An arginine sets the tone at this site: exposed on a helix, positively charged, and approached by three separate side chains of the binder. The target is a bacterial DNA-binding transcriptional regulator of the XRE family, possibly a single domain of it, and the binder is a nanobody. The structures and the verdicts on binding here are all computed; no affinity has been measured to back them.

Target sequence: MAVSYNKLWKLLIDRNMNKTQLCEKAKISTNAMARLGRNEDVRVEVLTKICVELGCTMDEIMEIIPNQ

Starting nanobody: QVQLVESGGGLVQPGGRLRLSCAASGFTSSIFEMQWYRQSPGTERELVAAIVIKDGGTDYGDSVKGRFTISRDNAKTTVYLEMNSLKPEDTATYYCSALLLGETYWGRGTQVTVSS

Folding the sequences together gives this model.
Amino acid sequence: MAVSYNKLWKLLIDRNMNKTQLCEKAKISTNAMARLGRNEDVRVEVLTKICVELGCTMDEIMEIIPNQ
Amino acid sequence: QVQLVESGGGLVQPGGRLRLSCAASGFTSSIFEMQWYRQSPGTERELVAAIVIKDGGTDYGDSVKGRFTISRDNAKTTVYLEMNSLKPEDTATYYCSALLLGETYWGRGTQVTVSS
Repeated sequence: MAVSYNKLWKLLIDRNMNKTQLCEKAKISTNAMARLGRNEDVRVEVLTKICVELGCTMDEIMEIIPNQ
Repeated sequence: QVQLVESGGGLVQPGGRLRLSCAASGFTSSIFEMQWYRQSPGTERELVAAIVIKDGGTDYGDSVKGRFTISRDNAKTTVYLEMNSLKPEDTATYYCSALLLGETYWGRGTQVTVSS
């Protein structure tokens, strides 16, 4: 079972925002942003900070990819 | 136009060292992170090392911590992987990758073989 953050990147494109700006605004580390970029696990806190900053839900930034 | 070119692979004895290079060219958008991945036959690619271009923050796979070092040359958008204390288990094709906002680019890979 895997996680995709492609929805997040599309949302950032729509908002004309880059990863560095999101790190600064949401107060998350560049290491955490890098892990998101590699579709690796992050603490839920990282995701909630992003959702609060962007005014969205977790469904709007991530997708669970079944292992089938 | 957009290119990632790996070099520096080869055959080395256990305990030896190698330095891999990855030169990025043709990118018009900012690269957020550059990475090295490796893959042995019958396995999935695994992260070896990564570096955030802006601040130099690094991350390493557990099996290479303390033996491998990723670095960058800001003038050329080139990253390096210094590989020390090489083991037969490090034998793999090593791929460079560049992560932008929503795009990932991959190099063709370079073979590293550590004979026991």

Residue numbers run sequentially along each chain, not by an antibody scheme. The arginine is target R38. In the starting model, binder E33 (CDR1) and D59 (CDR2) form salt bridges with it, and framework L47 packs against it. D59 also pairs with target R35, though it sits near the like-charged E40. Elsewhere, binder F32 covers K19, T30, M33 and A34 of the target, K54 pairs with E24 and packs on T20, and D55 hydrogen-bonds to T30. In CDR3, L99 packs on G37, while L100 and L101 reach K19 through their backbones. L101 also packs on L12, I13 and K19. This design is the first baseline.

## Mutant 1: F32->L

F32, in CDR1, lies against target K19, T30, M33 and A34. The substitution swaps its aromatic ring for a smaller, branched aliphatic chain.

Probably, F32->L leaves the binder holding the target much less tightly. The model finds no dependable placement, so there are no new contacts to read. Leucine stays hydrophobic, so the loss of the flat ring is the likelier problem. The baseline stands.

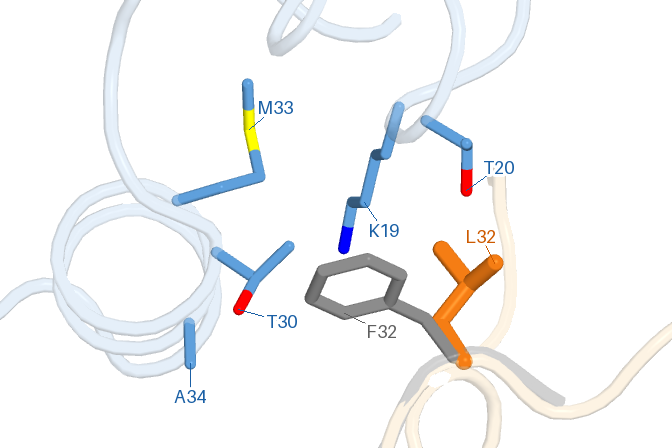
F32->L laid onto the earlier pose, near target K19, T20, T30, M33 and A34; old side chain gray, new one orange, target residues blue. In every panel, a dashed line is a polar contact in that particular model; the text counts only contacts that most of the models share.

## Mutant 2: V52->N, D55->Y, L101->Y

Two substitutions fall in CDR2: V52 only grazes target T30 and A34, while D55 hydrogen-bonds to T30 and packs on it. The third is in CDR3, where L101 packs on L12, I13 and K19 and makes a backbone hydrogen bond to K19.

Summary for the trio: a severe predicted setback. No trustworthy pose emerges. Tyrosine's polar hydroxyl may suit the greasy surface around L12 and I13 poorly, but the three changes cannot be separated. The baseline is unchanged.

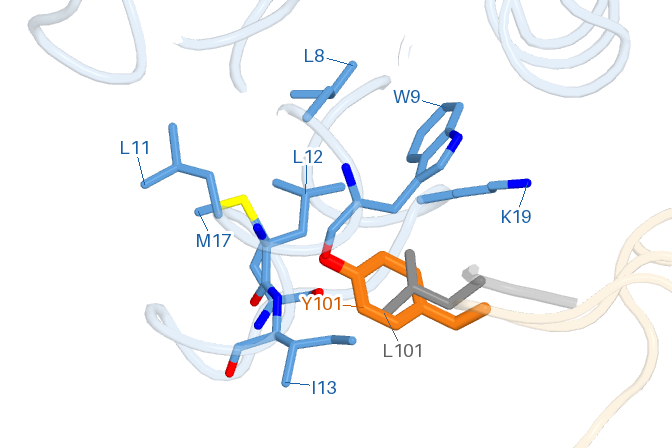
L101->Y laid onto the earlier pose, near target L8, W9, L11, L12, I13, M17 and K19.

## Mutant 3: F32->G, D59->N, L99->T

This mutant strips F32 of its side chain, turns D59 into its uncharged counterpart, and replaces L99 with a smaller, more polar residue. The originals cover K19, T30, M33 and A34, pair with R35 and R38, and pack on G37, respectively.

Entry: the triple substitution, binder against the target, is predicted to be a large regression from the baseline, which is kept. The new side chains have no reliable positions. Lost hydrophobic surface and a lost negative charge are both plausible causes, with no way to apportion blame.

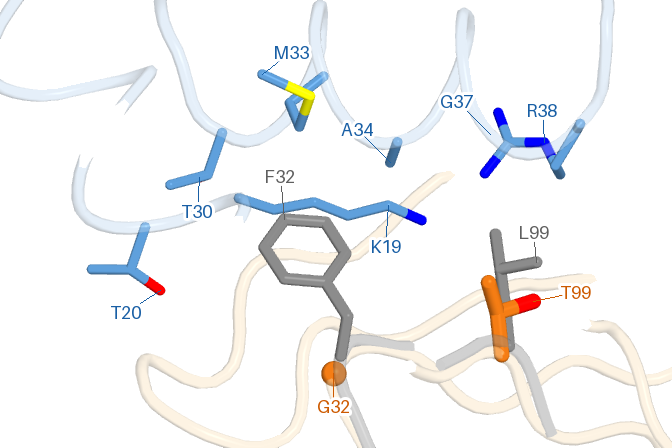
F32->G and L99->T laid onto the earlier pose, near target K19, T20, T30, M33, A34, G37 and R38.

## Mutant 4: F32->H

The same CDR1 phenylalanine, still resting on K19, T30, M33 and A34, becomes histidine: a ring again, but smaller and more polar.

Applied to this binder, F32->H is predicted to be strongly detrimental to binding the target. Again the model commits to no placement. Being a ring is apparently not enough; histidine's polarity probably fits poorly beside M33 and A34. The baseline carries on.

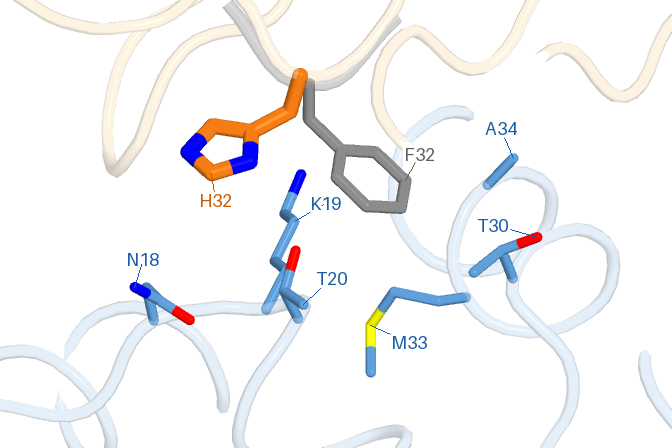
F32->H laid onto the earlier pose, near target N18, K19, T20, T30, M33 and A34.

## Mutant 5: E33->F

E33, next along CDR1, forms a salt bridge with target R38. Phenylalanine replaces its negative charge with a neutral aromatic ring.

Against the baseline, the E33->F variant loses heavily on predicted affinity, and is dropped. No convincing interface is modelled. The likely reason is simple: phenylalanine has no charge to pair with the arginine.

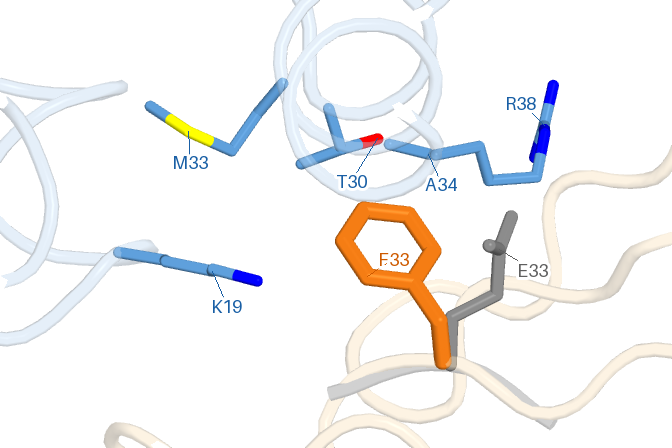
E33->F laid onto the earlier pose, near target K19, T30, M33, A34 and R38.

## Mutant 6: E33->W

The salt bridge to R38 is at stake once more, this time with tryptophan, the largest aromatic side chain, in place of E33.

Probably, E33->W leaves the binder gripping the target far less tightly. The pose is again unresolved. As with phenylalanine, the missing negative charge is the most economical explanation, and the added bulk may hurt too. The baseline is still the starting design.

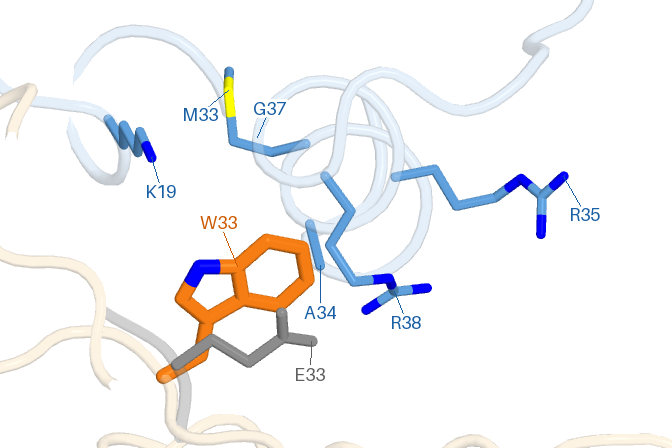
E33->W laid onto the earlier pose, near target K19, M33, A34, R35, G37 and R38.

## Mutant 7: F32->Y, L100->F, L101->F

F32, packed on K19, T30, M33 and A34, gains a hydroxyl. In CDR3, L100 (a backbone hydrogen bond to K19) and L101 (packing on L12, I13 and K19, plus its own backbone bond to K19) both become phenylalanine.

Summary for this set: a large setback, as predicted. The model gives no usable contacts. Added polarity at 32 or added bulk at 101 could each disturb close packing, but the combination hides which matters. The baseline remains.

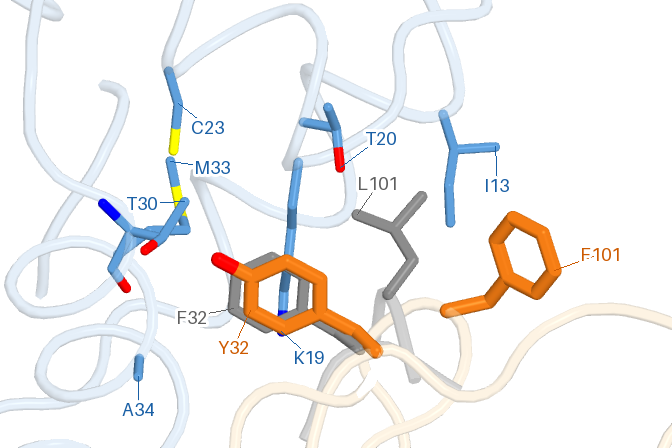
F32->Y and L101->F laid onto the earlier pose, near target I13, K19, T20, C23, T30, M33 and A34.

## Mutant 8: L99->P

L99, in CDR3, packs on target G37. Proline is smaller and stiffens the backbone.

Entry: L99->P, binder against the target, shows essentially no predicted change from the baseline, which is retained. P99 leaves G37 and only skims K19, and L100 and L101 lose their backbone bonds to K19. In partial exchange, F32 reaches C23, E33 packs on A34 and L101 packs on W9. These gains may offset the losses.

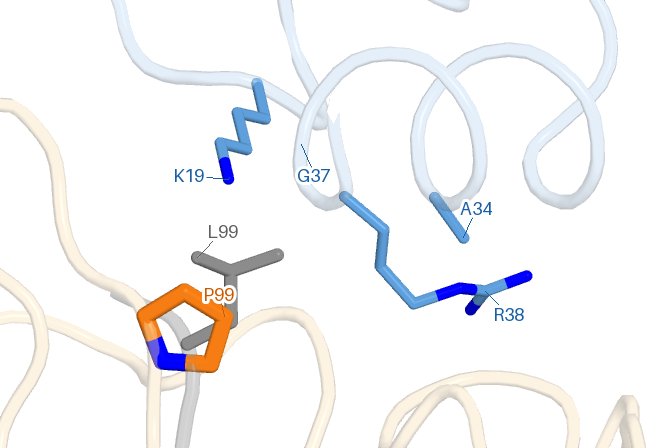
L99->P near target K19, A34, G37 and R38.

## Mutant 9: D55->G, L99->M, L100->F

D55, hydrogen-bonded to T30, loses its side chain. L99, on G37, becomes the longer, more flexible methionine. L100, which contributes a backbone bond to K19, becomes phenylalanine.

Applied to this binder, the three substitutions together are predicted to be beneficial for binding the target, and this mutant becomes the new baseline. M99 packs on both W9 and G37. G55 and F100 have no lasting contact with the target. F32 now also touches C23, and E33 packs on A34 and R38, while L101 gives up its packing on L12 and I13 and its backbone bond to K19. Methionine's extra reach to W9 is a reasonable explanation, though not an isolated one.

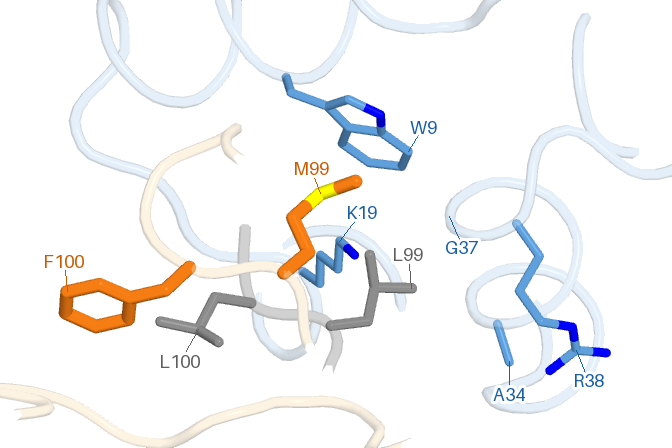
L99->M and L100->F near target W9, K19, A34, G37 and R38.

## Mutant 10: E33->W

Tryptophan returns to position 33 in the new baseline, where E33 keeps its salt bridge to R38 and also packs on A34 and R38.

Against the baseline, the E33->W variant loses on predicted affinity by a wide margin. No firm pose supports it. The changed CDR3 does not rescue the substitution, consistent with a need for negative charge facing R38. The baseline stays.

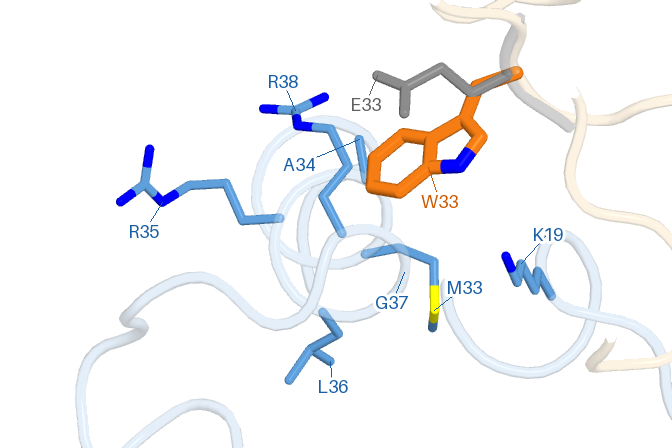
E33->W laid onto the earlier pose, near target K19, M33, A34, R35, L36, G37 and R38.

## Mutant 11: E33->D, V52->A, M99->L

E33, bound to R38 and packed on A34, keeps its charge but becomes shorter. V52, brushing T30 and A34, is trimmed. M99, packed on W9 and G37, reverts to leucine.

Probably, this trio leaves the binder holding the target much less tightly. The interface cannot be modelled with confidence. Aspartate may fall short of R38, but the other two changes could contribute. The baseline is kept.

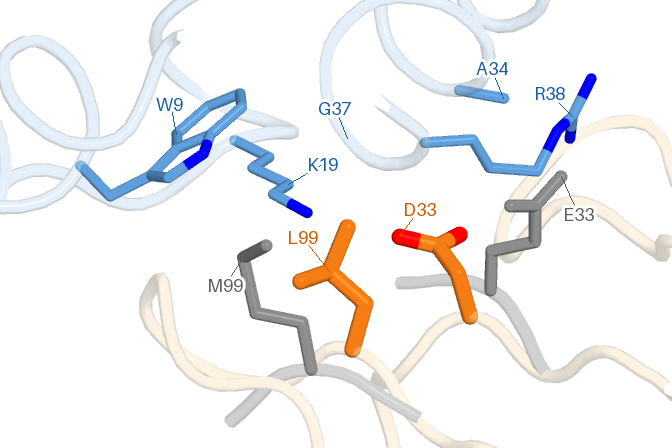
M99->L and E33->D laid onto the earlier pose, near target W9, K19, A34, G37 and R38.

## Mutant 12: F32->L, E33->Q, D59->W

F32 covers K19, C23, T30, M33 and A34; E33 and D59 both pair with R38. Leucine removes the ring, and glutamine and tryptophan remove the two charges.

Summary for the combination: a major predicted setback, with no settled pose. Losing both negative partners of R38 is a likely contributor, alongside the lost ring. The baseline does not move.

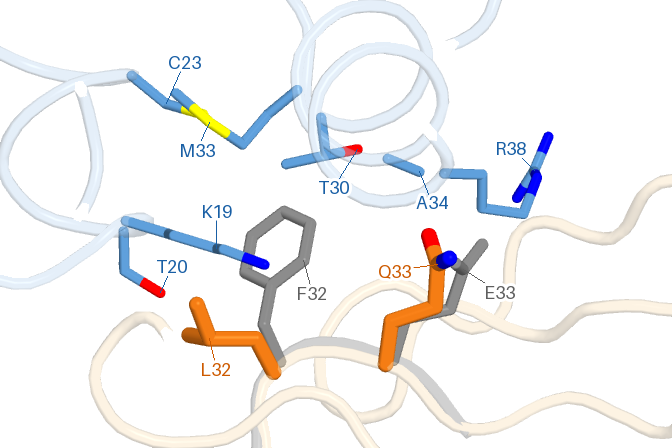
F32->L and E33->Q laid onto the earlier pose, near target K19, T20, C23, T30, M33, A34 and R38.

## Mutant 13: M99->L, F100->L, G102->I

All three substitutions are in CDR3. M99 packs on W9 and G37, F100 has no lasting contact, and G102 just grazes W9 and I13.

Entry: the triple mutant, binder against the target, is predicted to regress far below the baseline, which is retained. The contacts are undefined. A bulky side chain at 102 may crowd the loop, but its effect is not separated from the change at 99.

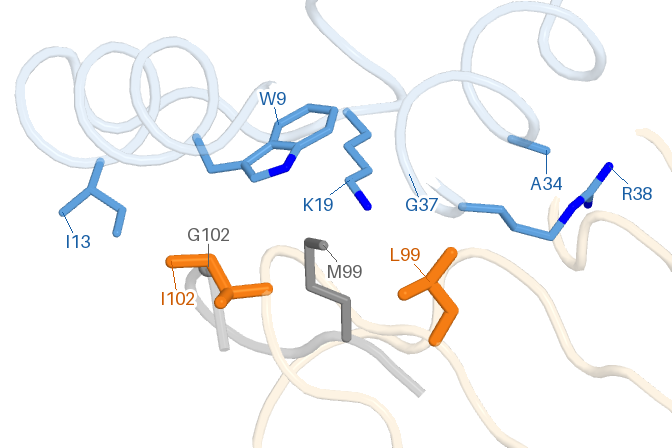
M99->L and G102->I near target W9, I13, K19, A34, G37 and R38.

## Mutant 14: V52->A, D59->M, M99->S

V52 skims T30 and A34 and becomes smaller. D59, paired with R38 but near E40, becomes neutral and hydrophobic. M99, on W9 and G37, becomes short and polar.

Applied to this binder, the set is predicted to be highly detrimental to binding the target. No reliable contacts replace the old ones. Lost charge at 59 and lost hydrophobic reach at 99 both fit the result. The baseline persists.

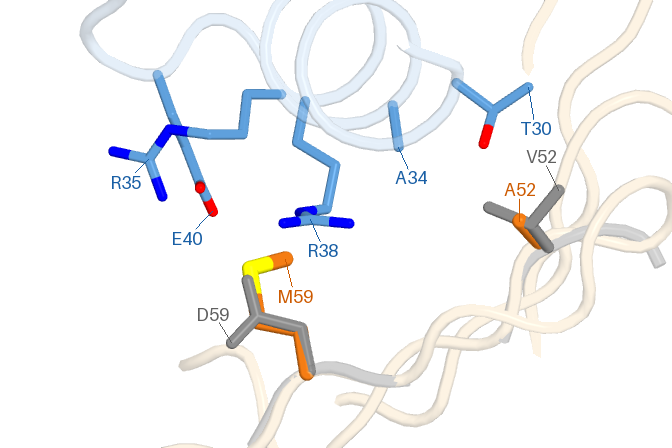
D59->M and V52->A laid onto the earlier pose, near target T30, A34, R35, R38 and E40.

## Mutant 15: L101->I

In this baseline, CDR3 residue L101 only grazes target I13. Isoleucine is equally hydrophobic, but branches nearer the backbone.

Against the baseline, the L101->I variant loses badly on predicted affinity. Yet I101 itself packs on L12 and I13, and F100 gains a backbone hydrogen bond to K19. Meanwhile F32 loses C23, E33 loses its packing on R38, and M99 loses W9. Those distant losses may outweigh the local gain, though the contacts do not fully explain so large a drop. The baseline holds.

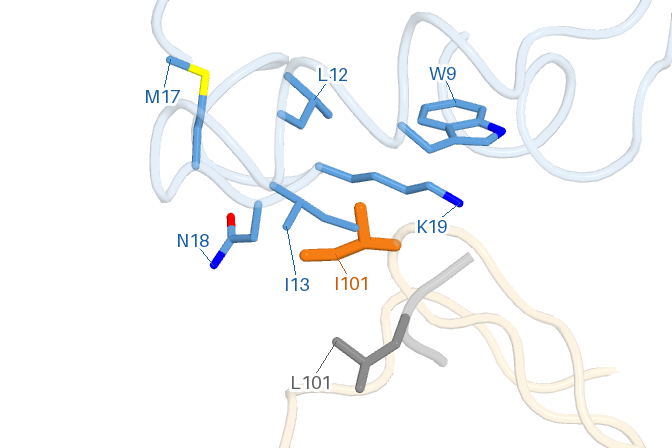
L101->I, with the old binder laid onto the new pose, near target W9, L12, I13, M17, N18 and K19.

## Mutant 16: G55->D

G55, in CDR2, has no lasting contact with the target. The substitution puts back the aspartate of the starting design while keeping M99 and F100.

Probably, G55->D leaves the binder binding the target more tightly, and it becomes the new baseline. D55 hydrogen-bonds to T30. A polar, charged side chain beside a threonine offers a partner that glycine lacks, which is the likely source of the gain.

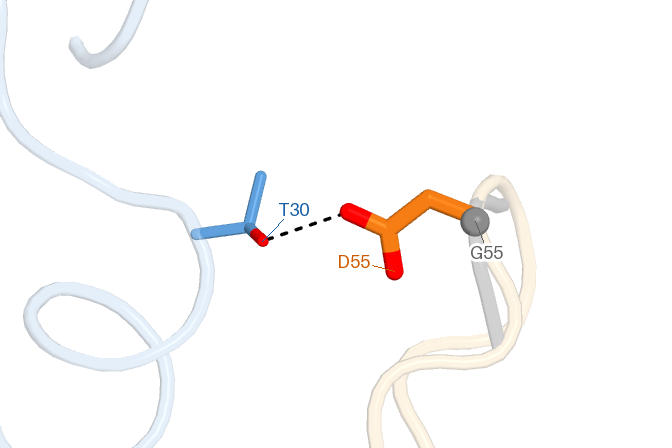
G55->D beside target T30.

## Mutant 17: F100->L

F100, in CDR3, has no lasting contact with the target. Leucine is smaller and also hydrophobic.

Summary for F100->L: a neutral change, by prediction, so the baseline stays. L100 makes a backbone hydrogen bond to K19, D55 packs on T30, M99 on A34 and L101 on L12. Against that, F32 loses C23, E33 loses A34 and M99 loses W9. The exchange looks roughly balanced.

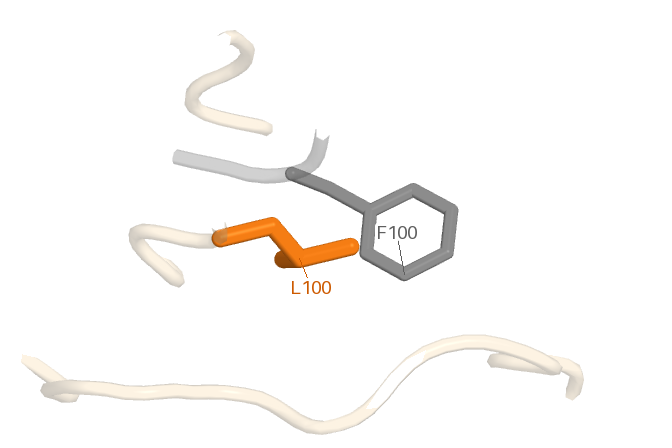
F100->L, with no target residue close enough to be drawn.

## The design that stands

The best design is mutant 16, which differs from the start only by L99->M and L100->F. It is predicted to bind far more tightly than the starting nanobody.

Final nanobody: QVQLVESGGGLVQPGGRLRLSCAASGFTSSIFEMQWYRQSPGTERELVAAIVIKDGGTDYGDSVKGRFTISRDNAKTTVYLEMNSLKPEDTATYYCSAMFLGETYWGRGTQVTVSS

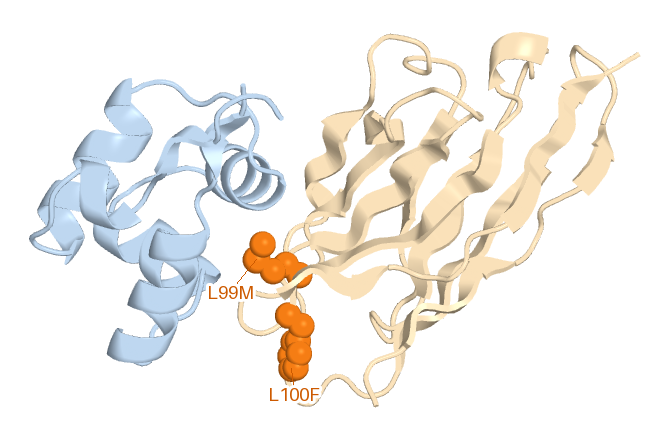
The whole final complex, target pale blue and binder pale orange, with the side chains that differ from the start shown as orange spheres.

## What this target wants

The predictions favor negative charge facing the target's arginines. Keep glutamate at 33: both aromatic replacements fail on their own, and aspartate and glutamine fail only in combinations, so the verdict on those two is less certain. Keep aspartate at 59, which pairs with R35 and R38 in the final model despite nearby E40; its replacements were all tried alongside other changes.

Position 32 favors phenylalanine over K19, C23, T30, M33 and A34. Leucine and histidine each fail alone; glycine and tyrosine fail in company. At 55, aspartate is favored over glycine for its hydrogen bond to T30.

At 99, a long, flexible hydrophobic side chain looks best, with methionine reaching W9 and G37. Its benefit is inferred, since it arrived with two other changes, but glycine at 55 proved the poorer choice and leucine at 100 matches phenylalanine, which leaves M99 as the likeliest source of the gain. Position 100 therefore seems tolerant of either residue. Leucine should stay at 101, where even isoleucine is predicted to cost a great deal.

Avoid neutralizing the acids that face R38, shrinking or adding polarity to F32, and bundling changes at 52 or 102, whose separate effects remain unknown. L47, which packs on R38, was never varied, so keeping it is the cautious choice.